# Designing a minibinder for ribosomal protein bS6

The target is small ribosomal subunit protein bS6 from Chlamydia pneumoniae.

Target sequence: MGKKENQLYEGAYVFSVTLSEEARRKALDKVISGITNYGGEIHKIHDQGRKKLAYTIRGAREGYYYFIYFSVSPGAITELWKEYHLNEDLLRFMTLRADSVKEVLEFASLPE

Starting binder: GEVRIRFRLPDGSVQTFNMTDEGFEQLIADGAFPFVLDYMARRAAAAAKGMNGKVEAELIYDGRSLRAVADTAFEAAEKIREELPDFLRQ

In silico complex, binder last:
Amino acid sequence: MGKKENQLYEGAYVFSVTLSEEARRKALDKVISGITNYGGEIHKIHDQGRKKLAYTIRGAREGYYYFIYFSVSPGAITELWKEYHLNEDLLRFMTLRADSVKEVLEFASLPE
Amino acid sequence: GEVRIRFRLPDGSVQTFNMTDEGFEQLIADGAFPFVLDYMARRAAAAAKGMNGKVEAELIYDGRSLRAVADTAFEAAEKIREELPDFLRQ
Repeated sequence: MGKKENQLYEGAYVFSVTLSEEARRKALDKVISGITNYGGEIHKIHDQGRKKLAYTIRGAREGYYYFIYFSVSPGAITELWKEYHLNEDLLRFMTLRADSVKEVLEFASLPE
Repeated sequence: GEVRIRFRLPDGSVQTFNMTDEGFEQLIADGAFPFVLDYMARRAAAAAKGMNGKVEAELIYDGRSLRAVADTAFEAAEKIREELPDFLRQ
């Protein structure tokens, strides 16, 4: 049970490339709804598109990358992680505490 | 407490990433920290585009610091990843 004071976070979410566009949209909406269901607020969504993974994950070599700046009670983060671990559409996720919302986010290609 | 990862770029600017000790420890336990470090390196490399000089990566955890210097953010991150197991054992 967390305090009501929200903090700003940056999340990265990588979805399976086997998802149709419609299924990917629904998977993203589920992540967003999870955050808002805990009283969180979405500030910015960066759609980075289909990118190579640095490391193969369960046979996948690419994924659809989304970065989301959001605020939520710190106590909700652990509960969100539990939900993400059960989400088969989500190849990888991470959450970082952020100091500011990045309105422009650059993300380098992997070196060859 | 918090874990902080910083990339100091050749122009002196710093790309900073923060997570909780618990979040960091969970990423380590899940084997997912290399993914997160790659994300940070790709962000730092984009910010360093067109710059010449060294990049310094620093991981600060439990009051201790692990540093690596290299020609690129990717190489600096790789050094952090390689040294991290020994760092955590201390």

Every structure and binding effect described here is computed, and none is measured.

## The second helix and second strand

The first variant makes two replacements in the binder, M19I and Y39F. Met19, on the second strand, touches target Leu96. Tyr39, on the second helix, hydrogen-bonds to target Glu10 beside a hydrophobic patch that includes Phe67, Met94 and Phe107. The pair comes out ahead in the prediction and becomes the incumbent, the design that further variants build on. Ile19 still reaches Leu96, and Phe39 keeps the patch without the hydrogen bond, suggesting that the ring matters more than its hydroxyl.

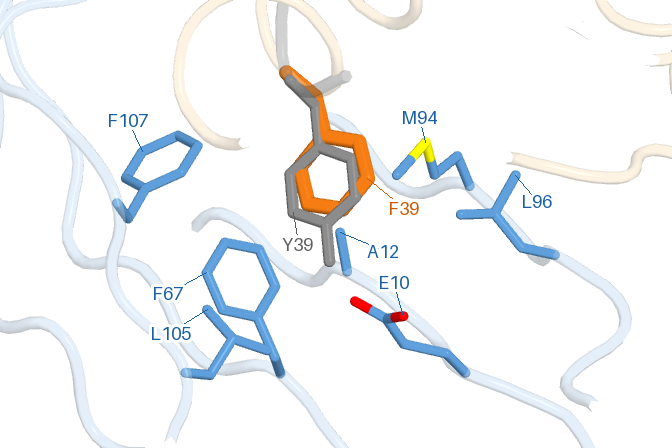
Y39F, with the old side chain gray, the new one orange, and target residues including Glu10 and Phe67 blue. Here and below, any dashes link polar atoms that lie close in one sampled model; only those that persist from model to model count as bonds in the text.

F35R and R42Y both alter the second helix. Phe35 rests on target Val14, Tyr65 and Arg92, while Arg42 hydrogen-bonds to the target backbone at Lys52 and Ala108. This variant falls far behind, with no reliable predicted pose. Putting charge into a packed site could be responsible, as could losing arginine's hydrogen bonds.

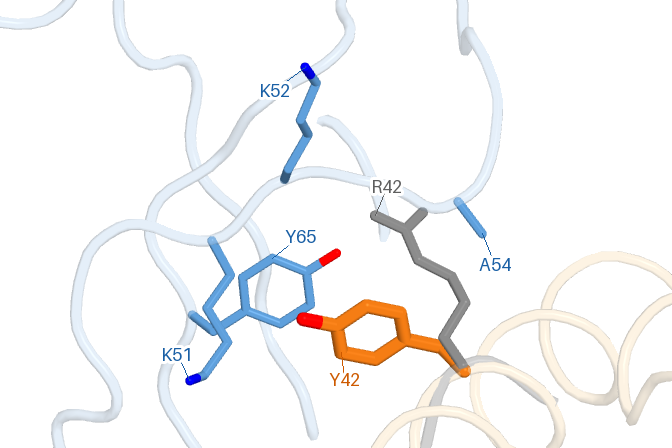
R42Y near target Lys52 and Tyr65, with the old binder overlaid on the new pose.

Next come N18R and D30E. Asn18 pairs its backbone with that of target Arg97, and Asp30, on the first helix, hydrogen-bonds to target His85. The prediction comes out about level, so the incumbent stays. Both bonds survive, and Arg18 gains a salt bridge to target Asp99, perhaps offset by repulsion from Arg97.

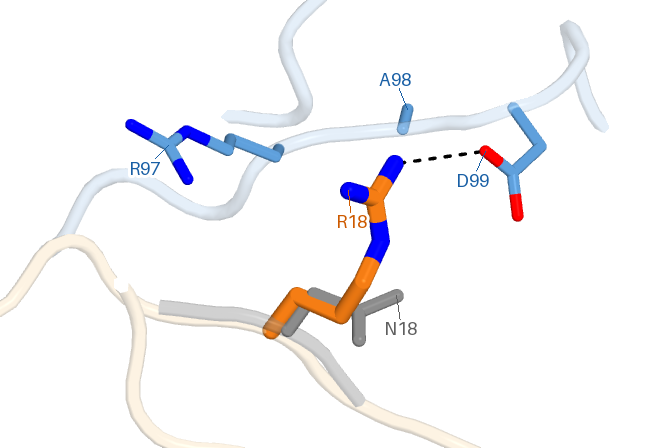
N18R beside target Arg97 and Asp99.

N18D changes the same strand position, while R43K shortens a second-helix arginine that forms a salt bridge with target Glu10. Together they come out far behind. The backbone bond and salt bridge both persist, and modest packing losses elsewhere do not readily explain so large a drop.

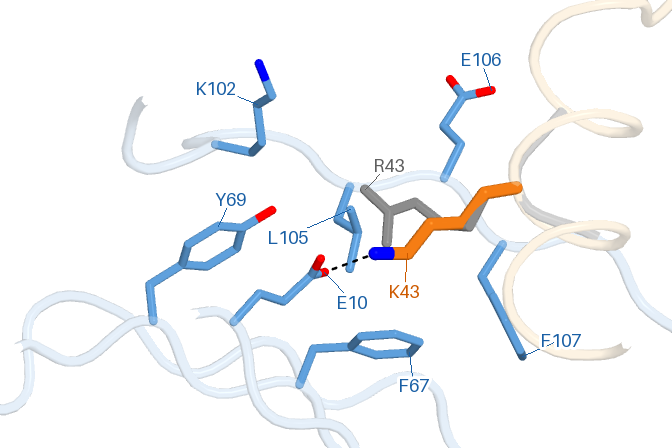
R43K among target Glu10, Leu105 and Phe107.

E2Y, D38R, M40L and R43M arrive together. Glu2 and Arg43 form salt bridges with target Arg97 and Glu10 respectively, Asp38 touches target Ala54, and Met40 grazes target Leu96. The prediction puts the variant far behind and cannot place it confidently. Removing two charge pairs is one plausible cause.

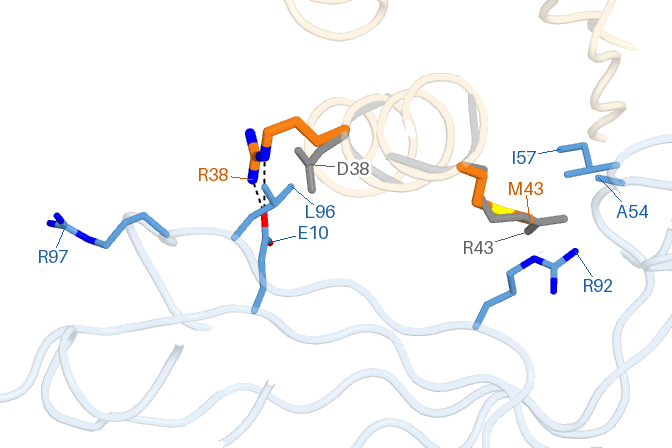
R43M and D38R with target Glu10 and Ala54, the old binder overlaid on the new pose.

D38W and R43Y put aromatic rings at the positions facing target Ala54 and Glu10. This pair also lands far behind, without a dependable pose. Tyrosine cannot replace arginine's charge, and the rings may be hard to accommodate.

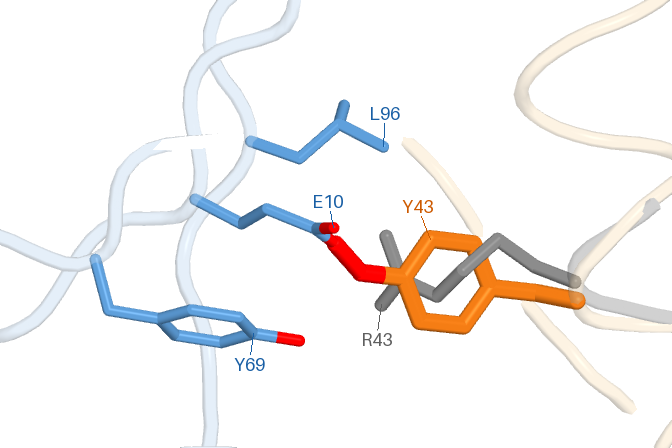
R43Y near target Glu10 and Tyr69, with the old binder overlaid on the new pose.

Another variant combines D30F, P34M, F35W and R42D, whose original residues meet target His85, Tyr55, Val14 and the Lys52 backbone, respectively. It comes out far behind. All four newcomers find contacts, but the hydrogen bonds to His85 and Lys52 disappear, and the new interactions may be poor substitutes.

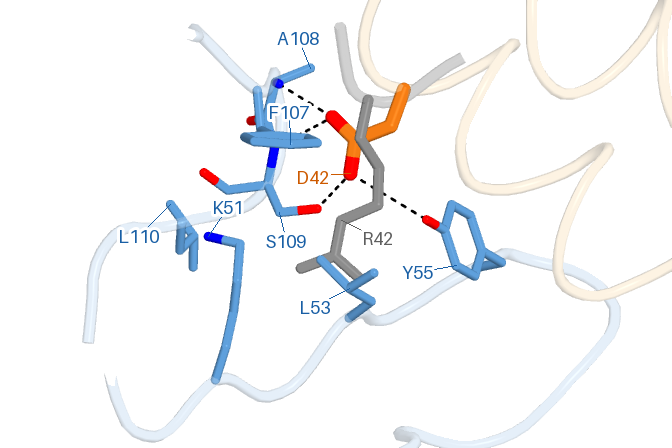
R42D beside target Tyr55, Ala108 and Ser109.

## The target's sheet and neighboring helix

N18R, T20A, V36A and F39Y span the binder's second strand and second helix. Asn18 bonds to target Arg97, Thr20 has no consistent partner, and Val36 and Phe39 both touch target Met94. The combination comes out ahead in the prediction, and all four replacements carry forward. Ala20 packs against target Tyr9 and Thr95 and forms a backbone bond with the latter, while Tyr39 regains its bond to target Glu10. Smaller side chains may let the surfaces settle closer, though no single replacement can take the credit.

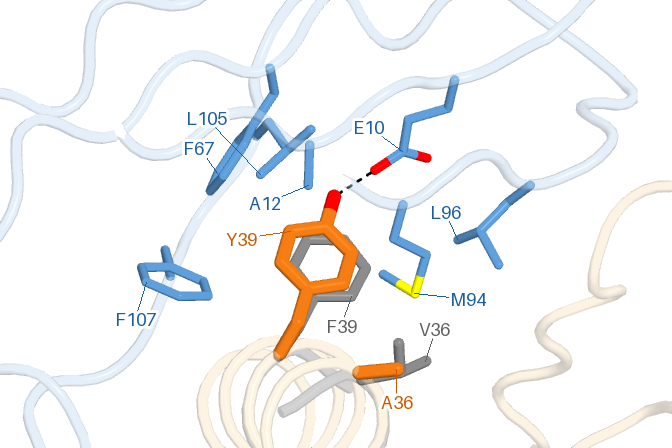
F39Y and V36A with target Glu10, Phe67 and Met94.

D30E lengthens the acid that bonds to target His85, and G31D replaces a loop glycine that only brushes target Arg92. The result is roughly a tie, and neither is kept. Both positions retain their contacts, which probably explains the small effect.

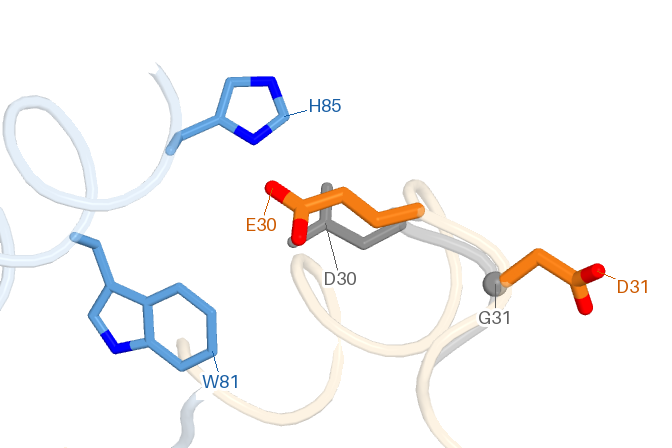
D30E and G31D with target Trp81 and His85.

E22M replaces a first-helix glutamate at the fringe of target Thr78 and Trp81, while R42E reverses the charge facing the backbone of target Lys52 and Ala108. The variant comes out behind. Met22 packs against Trp81 and Glu42 pairs with target Lys51, but arginine's side-chain bonds are gone. A likely difficulty is that glutamate cannot donate hydrogen bonds to backbone carbonyls.

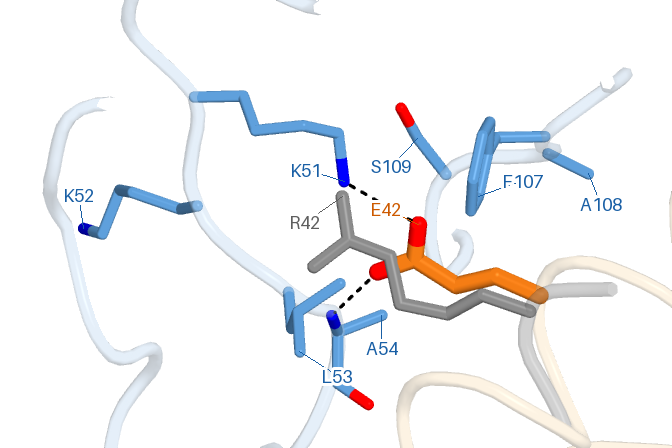
R42E beside target Lys51, Lys52 and Ala108.

G31F, P34Y, R42A and A46I are all more hydrophobic or aromatic choices. Gly31 lies near target Arg92, Pro34 touches target Tyr55, and Arg42 and Ala46 meet the target's tail around Phe107. The prediction places this set behind the incumbent. Both new rings reach target Ile57, but that may not compensate for Ala42's inability to link target Lys52 and Ala108.

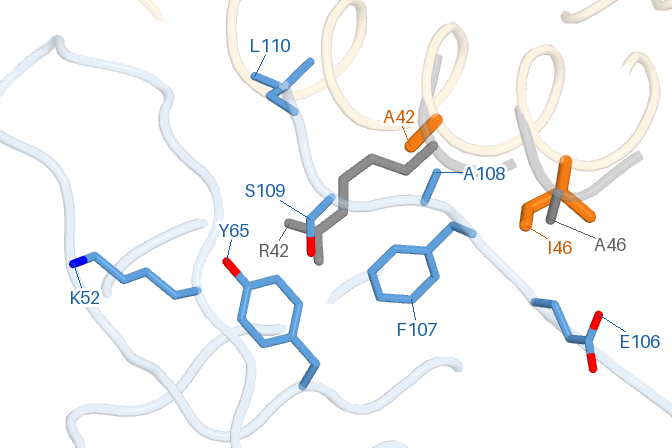
R42A and A46I with target Lys52, Phe107 and Ala108.

Then come R18Q, A20L, D30H and A36M. Arg18 and Ala20 make backbone bonds to target Arg97 and Thr95, Asp30 bonds to target His85, and Ala36 touches target Met94. This variant also comes out behind. Leu20 and Met36 touch more of the target, yet the Thr95 and His85 hydrogen bonds vanish, so extra packing may be coming at the expense of polar fit.

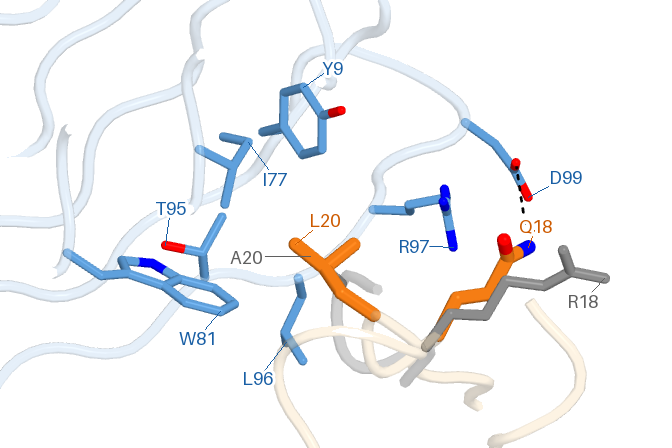
A20L and R18Q near target Tyr9, Thr95 and Arg97.

## The hydrophobic patch and its edges

P34I and Y39V replace the proline against target Tyr55 and the tyrosine that links the target's hydrophobic patch to Glu10. In the prediction, they fall behind. Ile34 keeps its neighbor, but Val39 loses target Ala12 and the Glu10 bond. Since phenylalanine was tolerated without that bond, the missing ring is the likelier problem.

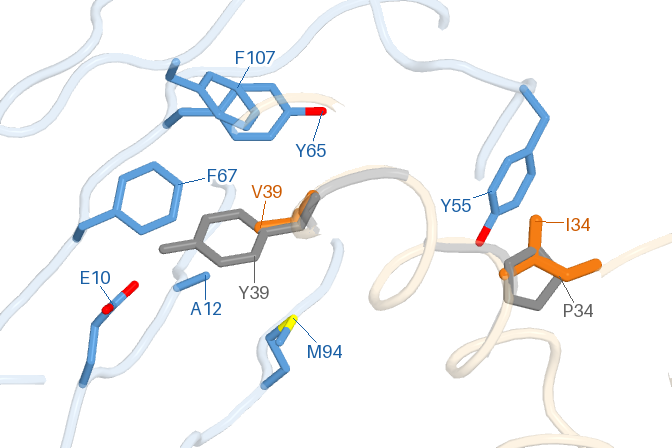
Y39V and P34I with target Tyr55, Phe67 and Met94.

Q26E adds charge where Gln26 touches target Trp81 and His85, and F35A removes the ring lying on target Val14, Arg92 and Phe93. The pair comes out behind. Of those partners, Glu26 keeps only Trp81 and Ala35 only Arg92, which points to lost packing.

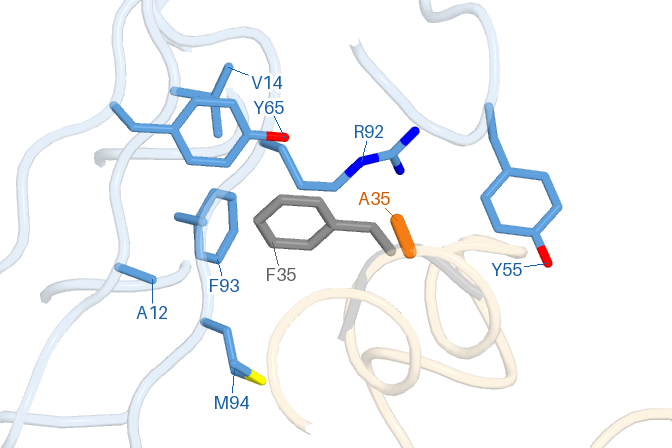
F35A facing target Val14, Arg92 and Phe93.

F35I puts a branched side chain at that same site, while F74Y adds a hydroxyl to a third-helix ring touching target Leu110 and Pro111. This time the prediction is far behind. Ile35 contacts target Tyr55, Ile57 and Arg92 but misses Val14 and Phe93, and Tyr74 loses Pro111. Shape may matter at position 35 as much as hydrophobicity.

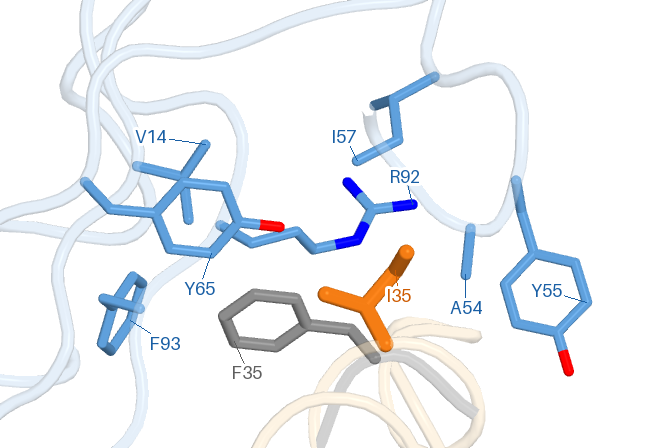
F35I among target Val14, Tyr55 and Ile57.

A20S, D21E, E22D and A36V are chemically modest replacements. Ala20 pairs with target Thr95, Asp21 and Glu22 only skim the target, and Ala36 rests on target Met94. The variant comes out far behind. Positions 20 to 22 now make no stable contact, and binder Asp30 loses its bond to target His85. Val36 still touches Met94, so the trouble may lie in a shift of the strand and first helix.

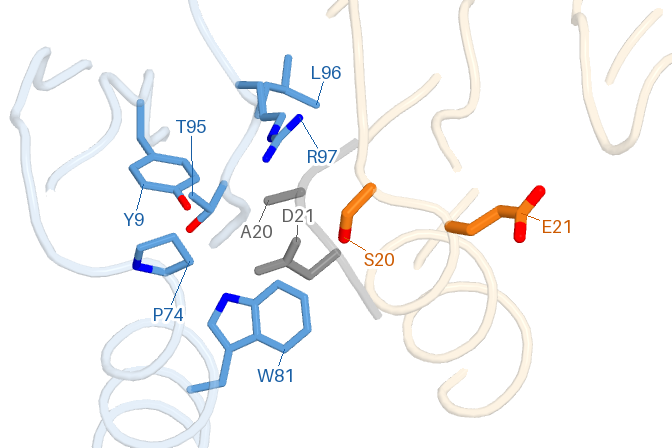
A20S and D21E with target Tyr9, Thr95 and Arg97.

## The polar contacts

R42W and R43F replace both arginines that lie against target Phe107, one bonding to the target's backbone and the other to its Glu10. The prediction leaves this variant far behind, with its placement uncertain. Bulky rings presumably cannot reproduce those polar interactions.

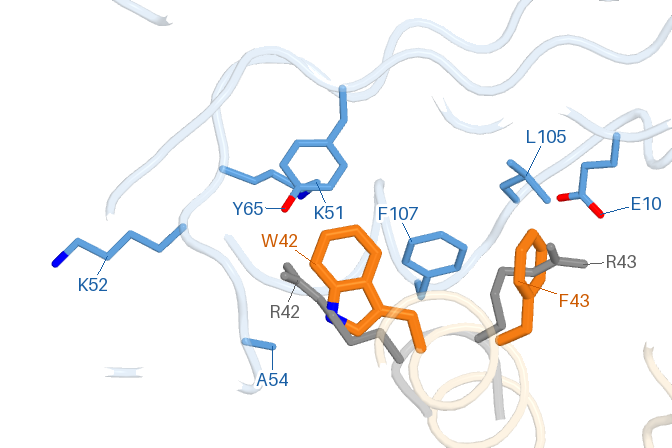
R42W and R43F with target Glu10, Lys52 and Phe107.

I19M restores methionine where Ile19 now hardly reaches target Leu96, and D30E extends the acid bonded to target His85. The pair comes out slightly ahead and becomes the incumbent. Met19 and binder Tyr39 both pack against Leu96, and Glu30 keeps its bond, although binder Ala20 loses target Tyr9 and Thr95. Earlier variants containing D30E were level, so the renewed packing may supply the small gain.

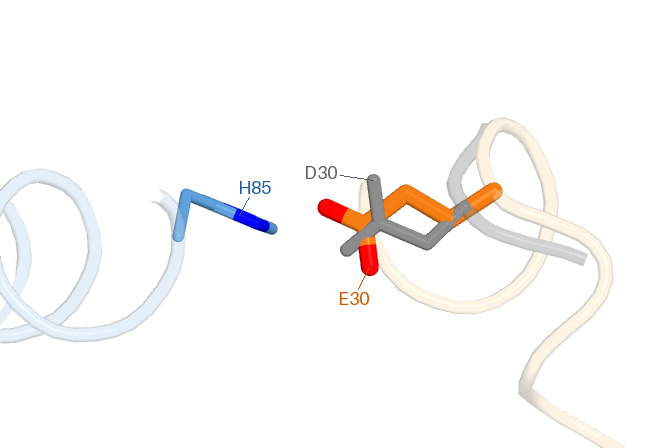
D30E beside target His85.

A32L enlarges a second-helix residue touching target Arg92, while R42N shortens the side chain spanning target Lys52 and Ala108. They come out behind in the prediction. Leu32 finds no new partner, and Asn42 bonds to Ala108 but loses target Lys52 and Leu110, probably for lack of reach.

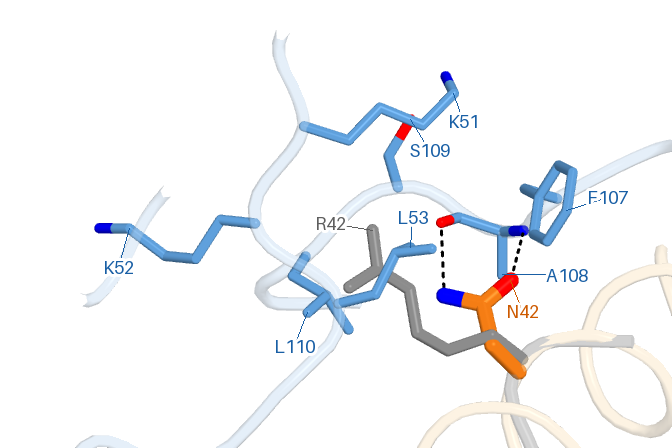
R42N near target Lys52, Ala108 and Leu110.

## What the target wants from a binder

The best design overall is: GEVRIRFRLPDGSVQTFRMADEGFEQLIAEGAFPFALDYMARRAAAAAKGMNGKVEAELIYDGRSLRAVADTAFEAAEKIREELPDFLRQ

It differs from the start by N18R, T20A, D30E and V36A, with positions 19 and 39 back at their original residues. It comes out far ahead of the starting binder in the prediction, and its modelled interface is confident.

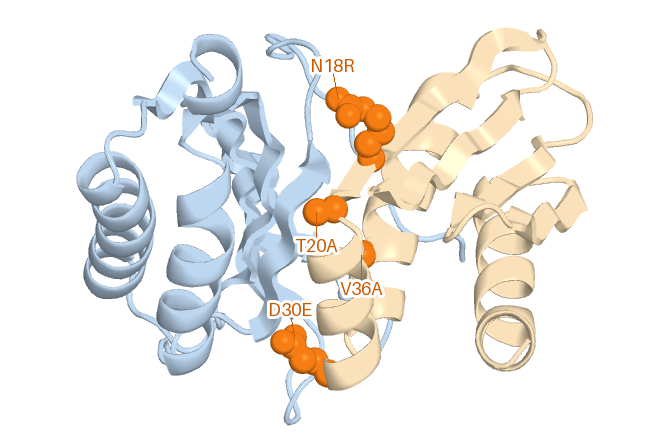
The final complex, with the target pale blue, the binder pale orange and side chains that differ from the start as orange spheres.

The predictions favor a second helix carrying two aromatic rings and two arginines. Phe35 covers target Val14, Arg92 and Phe93, while tyrosine or phenylalanine at 39 sits on target Phe67, Met94 and Phe107. Arg42 has the length and hydrogen-bond donors to link target Lys52 and Ala108, and Arg43 pairs with target Glu10.

Around that core, they favor a backbone bond from binder position 18 to target Arg97, a hydrophobic residue at 19 for target Leu96, and an acid at 30 for target His85. Alanine appears to suit positions 20 and 36, although those replacements arrived as part of a group.

What the predictions disfavor is replacing Phe35 or either of the arginines at 42 and 43, or removing the ring at 39. Every such variant falls behind, even with lysine at 43 or fresh contacts elsewhere. Each also carries other replacements, so the evidence is strongest where the pattern repeats, at positions 35, 42 and 43.